# Fitting a nanobody to PqqD

The target is coenzyme PQQ synthesis protein D (PqqD) from Streptomyces: MNLELPGHVSVTHTDDGGVLLDESTGEYWEINQSGAAVLRMLLEGASEQEAAQALIADLRPGEISPEGAVADIRELLAQLRAAELVVTS

The starting binder is a nanobody: QVQLVESGGGLVQPGGSLRLSCAASGFSSGFFSGYQMGWFRQAPGQGLEAVAAISGSGDSTYYADSVKGRFTISRDNSKNTLYLQMNSLRAEDTAVYYCAAGRSQFFVSASLFDYWGQGTLVTVSS

In silico complex, binder last:
Amino acid sequence: MNLELPGHVSVTHTDDGGVLLDESTGEYWEINQSGAAVLRMLLEGASEQEAAQALIADLRPGEISPEGAVADIRELLAQLRAAELVVTS
Amino acid sequence: QVQLVESGGGLVQPGGSLRLSCAASGFSSGFFSGYQMGWFRQAPGQGLEAVAAISGSGDSTYYADSVKGRFTISRDNSKNTLYLQMNSLRAEDTAVYYCAAGRSQFFVSASLFDYWGQGTLVTVSS
């Protein structure tokens, strides 16, 4: 997928994950380490399936199913789009 | 219906410790472990602040800078319970503390938490 940050949105990495800053509104959005990693992969061109596999590999066995990981990533994307923090092309 | 009930609040002296618990029930379409849990607080006259959050698995955590090194979030998925261990308490930690649950495993913004407890008051005073 072709996921991008709009020009008014920036990402800063922190020890505990990351922060997305919407410079047009002054709002910022805190994300945890897993969310920052998934977002980075998607911005680098990974598929939802590839990001889901990486998420599963970072969790204990049996903690989440492959279908659950994809659903979590799709929910992340829906939330990012609703907040206008990402665009797809 | 999902219910979140906080307990463990009270009056404590500066430098003291307190452990908050949040009992969760009624997760009909998903297990407790499918939700990110968070502690939020609101001091008098202030906005709502994210204090700490923990992923459904317990493997990812978030802490506000103001509480790092003093507070520890944890969860026991077999008991449907969320905890906040609060050490080295300060007067500025005085607030109503809320337990919250959300479907996002990644965001810690309050607007993305769907279920909220009623709150428990923590007062840090000499």
């Amino acid at each position: 997928m072709n996921l991008e940050l709009p020009g008014h949105v920036s990402v800063t990495h922190t020890d505990d994950g990351g922060v997305l800053l919407d410079e047009s509104t002054g709002e910022y959005w805190e994300i945890n380490q897993s969310g920052a990693a998934v977002l980075r992969m998607l911005l680098e061109g990974a598929s939802e399936q590839e990001a889901a596999q990486a998420l599963i590999a970072d969790l204990r066995p049996g903690e989440i199913s492959p279908e659950g990981a994809v659903a979590d990533i799709r929910e992340l994307l829906a939330q990012l789009r609703a907040a206008e923090l990402v665009v797809t092309s | 219906q999902v219910q979140l009930v906080e307990s463990g609040g009270g009056l404590v002296q500066p430098g003291g410790s307190l452990r908050l618990s949040c009992a969760a029930s009624g997760f009909s379409s998903g297990f407790f472990s499918g939700y990110q849990m968070g502690w939020f607080r609101q001091a008098p006259g202030q906005g709502l602040e994210a204090v700490a959050a923990i992923s459904g698995s317990g493997d990812s955590t978030y802490y506000a800078d103001s509480v790092k090194g003093r507070f520890t979030i944890s969860r026991d998925n077999s008991k449907n319970t969320l905890y906040l261990q609060m050490n080295s308490l300060r007067a500025e930690d005085t607030a109503v503390y809320y337990c919250a649950a959300g479907r996002s495993q990644f965001f810690v913004s309050a607007s993305l938490f769907d279920y909220w407890g009623q709150g428990t008051l923590v007062t840090v005073s000499s």

Residues are numbered sequentially along each chain. Every structure and outcome here is computed, and none is measured.

The site pairs a PqqD strand, Trp29 to Ile31, with neighbouring helices and loops. In the binder's CDR3 loop, Val108 and Phe106 form backbone hydrogen bonds with target Glu30 and Asn32, respectively. Phe106 also rests against the target's helical Ser34, Gly35, Leu55, Asp72 and Leu76, while binder Phe107 meets target Trp29, Ile31, Leu76, Gln79 and Leu80. The CDR2 loop reaches target Glu30, Ser34, Leu59 and Glu63.

Each step makes swaps in the incumbent, the best binder so far, and is judged against it.

## CDR3 between strand and helix

What do Ser104→Met and Ser111→Arg do in CDR3?

Prediction: The variant is expected to be a weaker binder. Ser104 hydrogen-bonds to target Gln79, and Ser111 only grazes target Trp29. The variant cannot be placed reliably on PqqD, so its contacts are unknown and neither swap can be singled out.

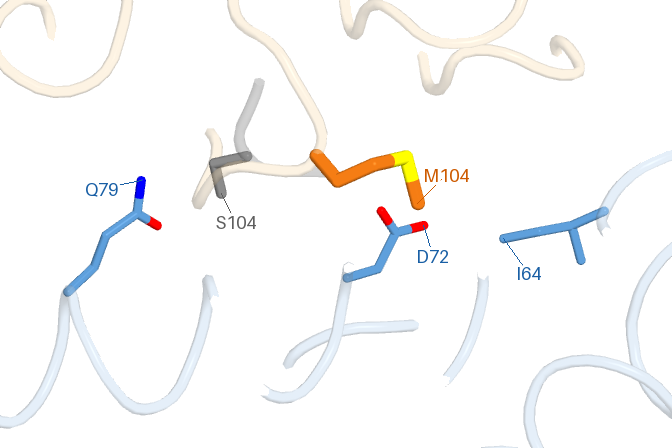
Ser104→Met overlaid on the incumbent's pose, with the old side chain gray, the new one orange and target Ile64, Asp72 and Gln79 blue. Here and below, any dashes link polar atoms that lie close in one sampled model; only those that persist from model to model count as bonds in the text.

What about enlarging two CDR3 neighbours through Phe107→Tyr and Val108→Leu?

Prediction: Computed affinity decreases. No dependable pose emerges, but tyrosine would bring a hydroxyl among target Ile31, Leu76 and Leu80, and leucine may suit the backbone pairing with target Glu30 less than valine does.

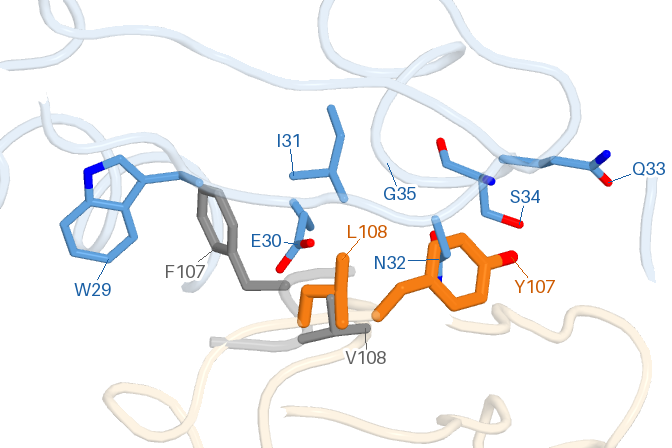
Phe107→Tyr and Val108→Leu on the incumbent's pose, beside target Trp29 through Gly35.

How do the CDR3 swaps Gln105→Met and Leu112→Ile fare?

Prediction: They are predicted to destabilize the complex. Gln105 has a backbone hydrogen bond with target Asn32, and Leu112 leans on target Gln79. Neither swap obviously prevents those contacts, and the uncertain new pose leaves the loss unexplained.

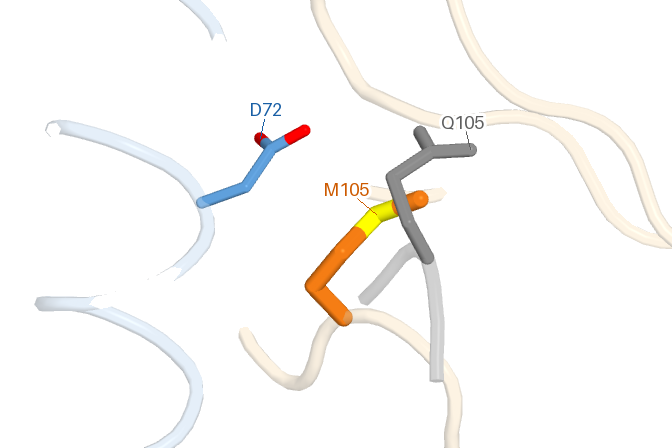
Gln105→Met near target Asp72.

## CDR2 and the strand edge

What follows from Thr61→Asn in CDR2 with Ser109→Gly in CDR3?

Prediction: Computed affinity is about unchanged, and the incumbent stays. Thr61 only brushes target Asp16 and Asn32, while Ser109 lies against target Trp29. The variant's placement is doubtful, but neither original side chain appears essential.

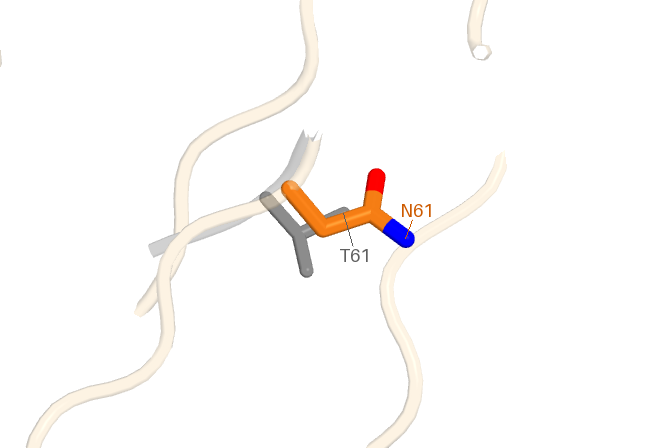
Thr61→Asn, with no target residue close enough to draw.

And if Thr61→Asn comes with the CDR3 swap Val108→Tyr?

Prediction: This pair is predicted to diminish binding. Since Asn61 also appears in the neutral step, suspicion falls on Tyr108. Its ring may be too bulky where valine fits against target Glu30, though no trustworthy pose confirms this.

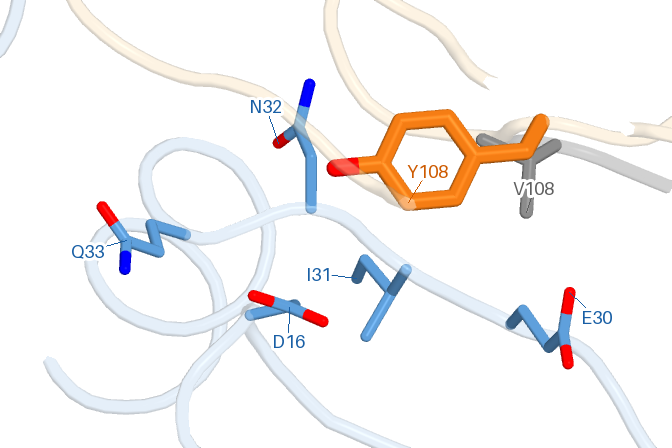
Val108→Tyr among target Asp16, Glu30, Ile31, Asn32 and Gln33.

What happens when Tyr62→Arg in CDR2 joins Phe107→Tyr?

Prediction: A weaker binder is expected. Tyr62 both touches and hydrogen-bonds to target Glu30. Arginine could pair with that acid but gives up the ring, and Tyr107 again adds polarity to a greasy patch. The new contacts are unresolved.

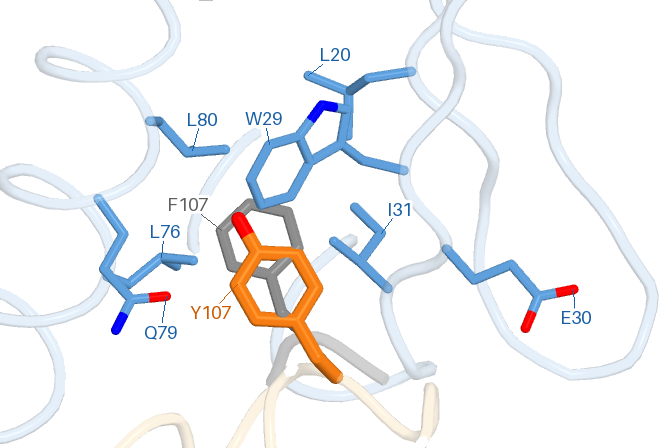
Phe107→Tyr with target Trp29, Ile31, Leu76, Gln79 and Leu80.

How does the binder take Ser60→Arg in CDR2 with Phe107→Pro?

Prediction: Modelled affinity decreases, and no clear pose is found. The swaps remove the hydroxyl that bonds to target Ser34 and the ring spanning the target's strand and helix. Proline could also distort the backbone pairing on either side.

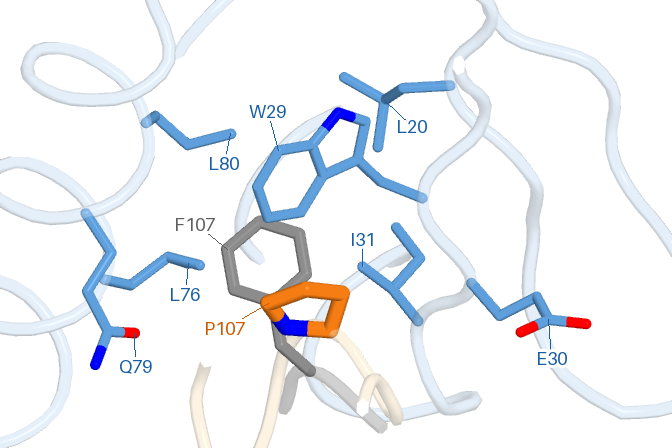
Phe107→Pro on the incumbent's pose, near target Trp29, Ile31, Leu76 and Leu80.

## The surface around target Leu76

What if Tyr62→Arg accompanies Phe106→Leu in CDR3?

Prediction: The complex is predicted to be destabilized. Leucine may underfill the space Phe106 occupies between target Leu55 and Leu76. With the geometry uncertain, losing Tyr62's hold on target Glu30 is an equally plausible cause.

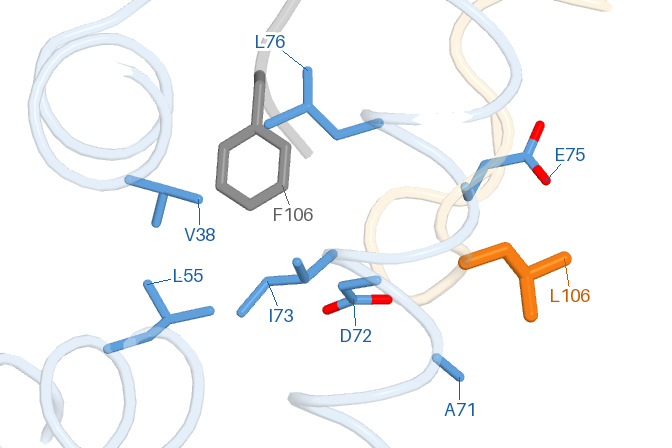
Phe106→Leu on the incumbent's pose, near target Leu55, Asp72, Ile73 and Leu76.

Where do Phe106→Val and Leu112→Asn lead?

Prediction: The swaps are expected to diminish binding. Valine probably cannot reach as far among the target helices as phenylalanine, and asparagine replaces the nonpolar side chain against target Gln79. The variant has no settled pose to check this against.

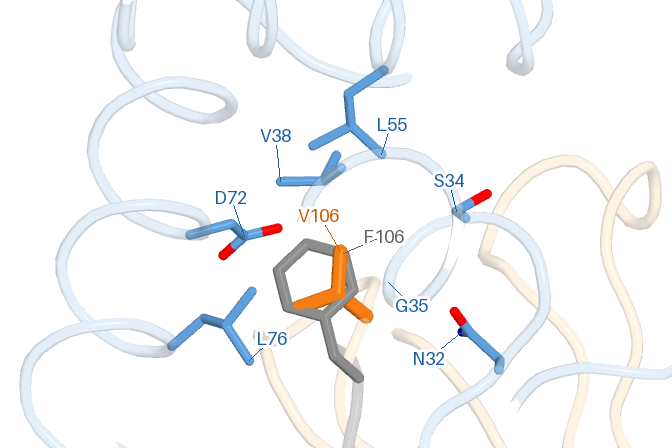
Phe106→Val with target Ser34, Gly35, Leu55, Asp72 and Leu76.

What comes of Phe107→Leu with Leu112→Tyr?

Prediction: Computed affinity increases greatly, and this variant becomes the incumbent. Leu107 keeps the contacts with target Ile31, Leu76, Gln79 and Leu80 but lets go of Trp29. Tyr112 takes up that target tryptophan, lying against it and forming a hydrogen bond while still touching Gln79. The swaps may be complementary, with leucine fitting the hydrophobic patch and tyrosine covering its rim, so the credit belongs to the pair.

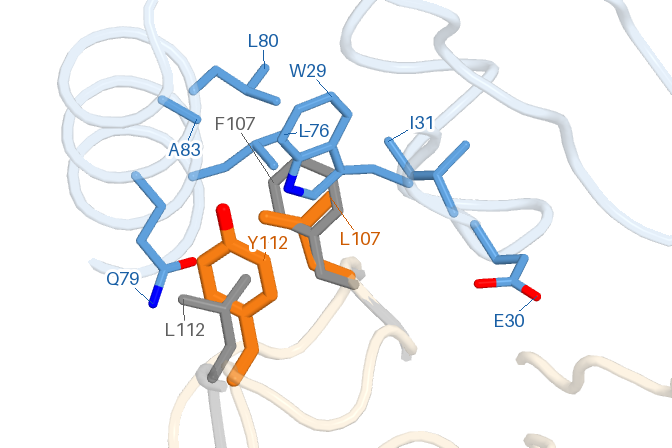
Phe107→Leu and Leu112→Tyr with target Trp29, Ile31, Leu76, Gln79 and Leu80.

How does this incumbent respond to Ser60→Asp and Leu107→Asn?

Prediction: A far weaker binder is expected, with no reliable placement. Ser60 now hydrogen-bonds to both the backbone and side chain of target Ser34, where a charge may fit poorly. Asparagine is close to leucine in size but would put an amide against hydrophobic target residues.

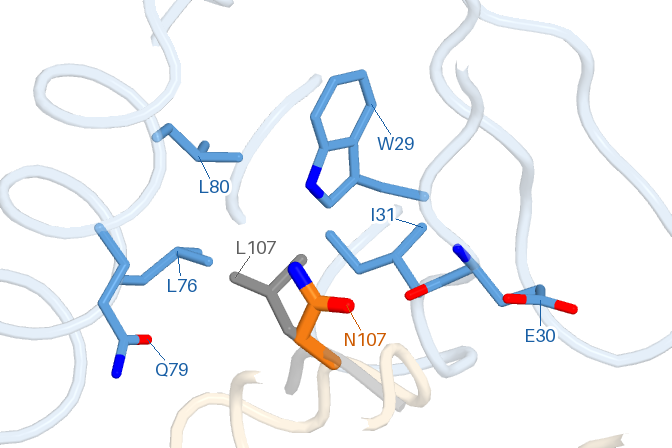
Leu107→Asn on the incumbent's pose, near target Ile31, Leu76, Gln79 and Leu80.

What is the effect of Ser104→Arg with Val108→Ile?

Prediction: Modelled affinity falls steeply. Arginine replaces the small hydrogen-bonding partner of target Gln79, and isoleucine adds bulk where Val108 nestles against target Glu30 and Ile31. Crowding at either spot is possible, although the new arrangement is undetermined.

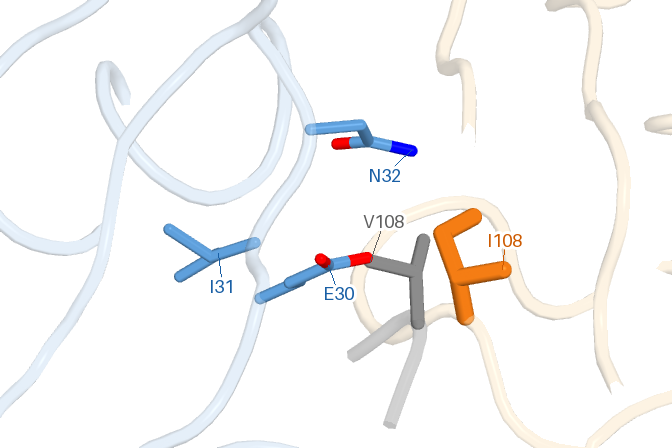
Val108→Ile beside target Glu30, Ile31 and Asn32.

What do Asp59→Glu in CDR2 and Leu107→Tyr bring?

Prediction: They are predicted to destabilize the complex severely. Asp59 touches target Leu59 and forms a salt bridge with target Arg60. Glutamate keeps the charge, so Tyr107, present in earlier losses, is the likelier culprit, though there is no firm pose to inspect.

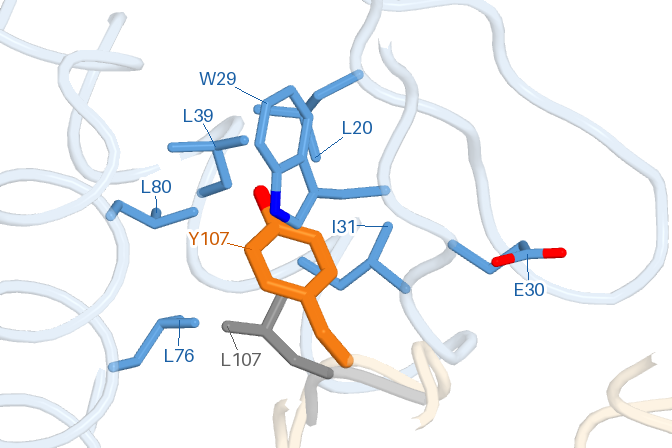
Leu107→Tyr on the incumbent's pose, near target Leu20, Ile31, Leu39, Leu76 and Leu80.

How do Thr61→His and Phe106→Lys play out?

Prediction: Binding is predicted to diminish sharply. Thr61 only skims target Asp16, Asn32 and Gln33, whereas Phe106 sits among the helices. Lysine might reach target Asp72, but burying its charge beside Leu55 and Leu76 is probably costly. Its position remains unclear.

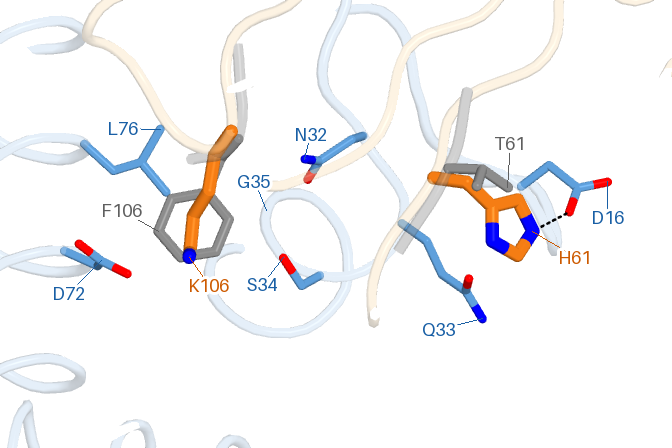
Phe106→Lys and Thr61→His with target Asp16, Asn32, Gln33, Asp72 and Leu76.

## From target Trp29 to Ser34, and the flanks

What happens with Ser104→His and Ser109→Val in CDR3?

Prediction: A stronger binder is expected, and both swaps carry forward. His104 gives up serine's hydrogen bond to target Gln79 and only grazes Glu75 and Gln79. Val109 trades the hydrogen bonds that Ser109 makes to target Glu30 in the incumbent for packing against Trp29.

Meanwhile, binder Ser60 settles against target Ser34, and binder Thr61 gains backbone hydrogen bonds with target Gln33. Nonpolar cover for the tryptophan and a closer CDR2 may together outweigh the lost bonds.

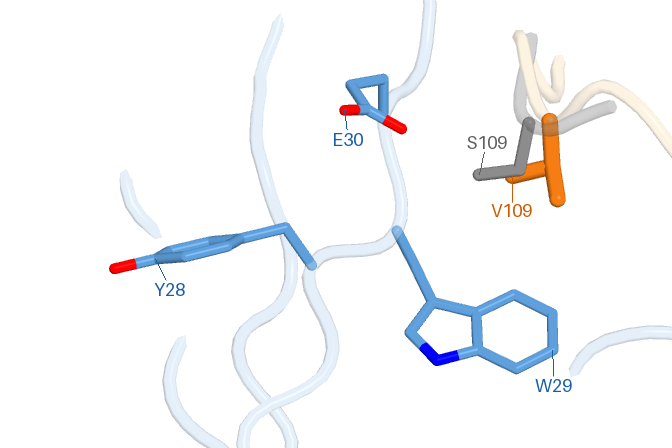
Ser109→Val beside target Tyr28, Trp29 and Glu30.

What about Ser60→Ile together with Leu107→His?

Prediction: Computed affinity drops heavily, and the pose is uncertain. Ser60 now hydrogen-bonds to target Asn32, Gln33 and Ser34, a role isoleucine's side chain cannot fill. Histidine would also bring a polar ring into the hydrophobic patch that holds Leu107.

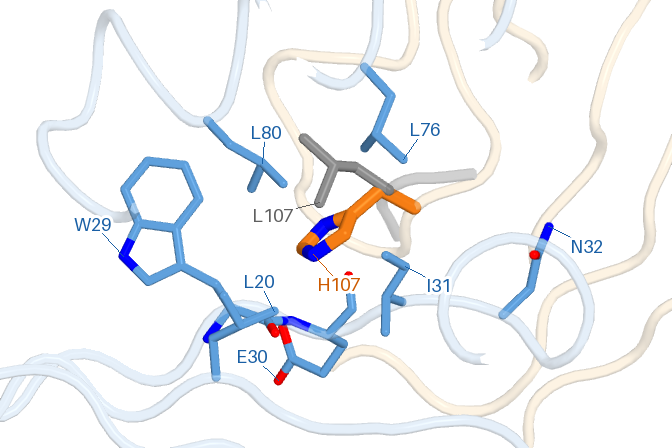
Leu107→His on the incumbent's pose, near target Trp29, Ile31, Leu76 and Leu80.

Where do Asp59→Gly in CDR2 and Phe113→Tyr in CDR3 take the design?

Prediction: They are predicted to boost binding, and both enter the incumbent. Asp59 rests on target Leu59, whereas Gly59 only brushes target Gln33 and Leu59. Binder position 113 makes no lasting target contact before or after, and Ser60 loses its packing on target Ser34. The contacts do not explain the gain, though glycine might ease the CDR2 turn.

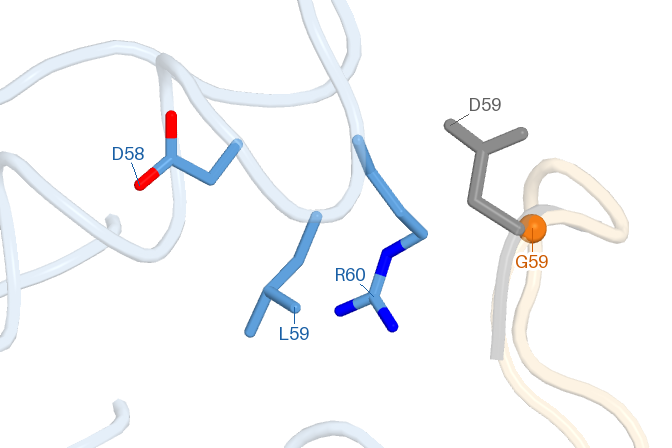
Asp59→Gly near target Asp58, Leu59 and Arg60.

What results from Leu107→Phe with Tyr112→Arg?

Prediction: The variant is expected to be a much weaker binder. The bulkier starting residue returns where leucine meets target Ile31, Leu76 and Gln79, and a flexible, charged chain replaces the ring against target Trp29 and Gln79. This plausibly undoes the earlier complementary fit, though no credible pose shows how.

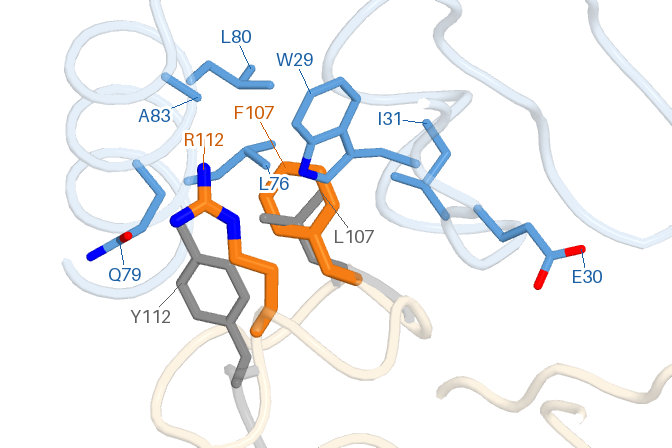
Leu107→Phe and Tyr112→Arg with target Trp29, Ile31, Leu76, Gln79 and Leu80.

How do Gln105→Lys and Val108→Asp affect the complex?

Prediction: They are predicted to destabilize it greatly, and the binder's placement is ambiguous. Gln105 lies against target Asp72, which lysine could in principle complement. Val108 fits against target Glu30, Ile31 and Asn32, where aspartate may lose packing and be repelled by the glutamate.

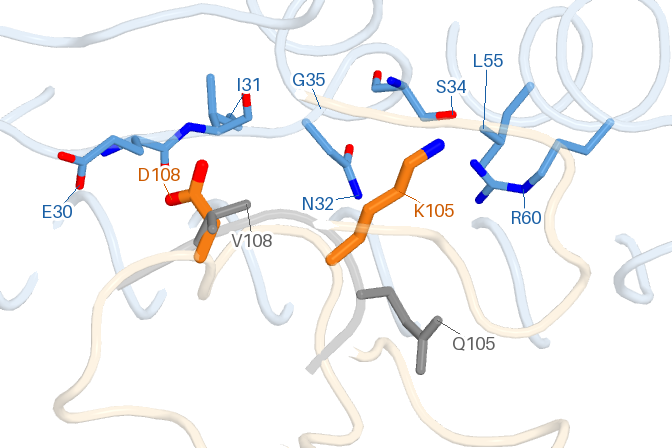
Val108→Asp and Gln105→Lys on the incumbent's pose, near target Glu30, Ile31, Asn32 and Arg60.

## The whole interface

The best design carries Asp59→Gly, Ser104→His, Phe107→Leu, Ser109→Val, Leu112→Tyr and Phe113→Tyr. Its interface is modelled with confidence, and it is expected to be a far stronger binder than the starting nanobody.

Its sequence is: QVQLVESGGGLVQPGGSLRLSCAASGFSSGFFSGYQMGWFRQAPGQGLEAVAAISGSGGSTYYADSVKGRFTISRDNSKNTLYLQMNSLRAEDTAVYYCAAGRHQFLVVASYYDYWGQGTLVTVSS

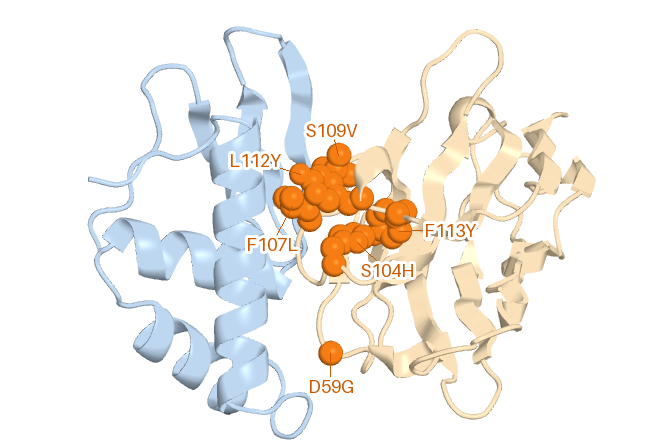
The final complex, with the target pale blue, the binder pale orange and side chains that differ from the start as orange spheres.

The predictions favor a hydrophobic CDR3 core whose backbone pairs with target Glu30 and Asn32. In the binder, that means a large ring, Phe106, against the helices, an aliphatic Leu107 between target Ile31 and Leu76, and a compact Val108 along the strand. Nonpolar Val109 and aromatic Tyr112 cover target Trp29.

In CDR2, they favor small, polar Ser60 and Thr61 bonding to the target's Asn32 to Ser34 stretch, with binder Tyr62 against target Glu30 and Asn32. Framework residues Tyr63 and Lys68 extend the interface to target Asp16.

They disfavor designs with smaller or charged residues at binder position 106, polar residues or proline at 107, larger or acidic residues at 108, or bulky or charged replacements for Ser60. Because every swap comes with a partner, these preferences for single positions remain inferences.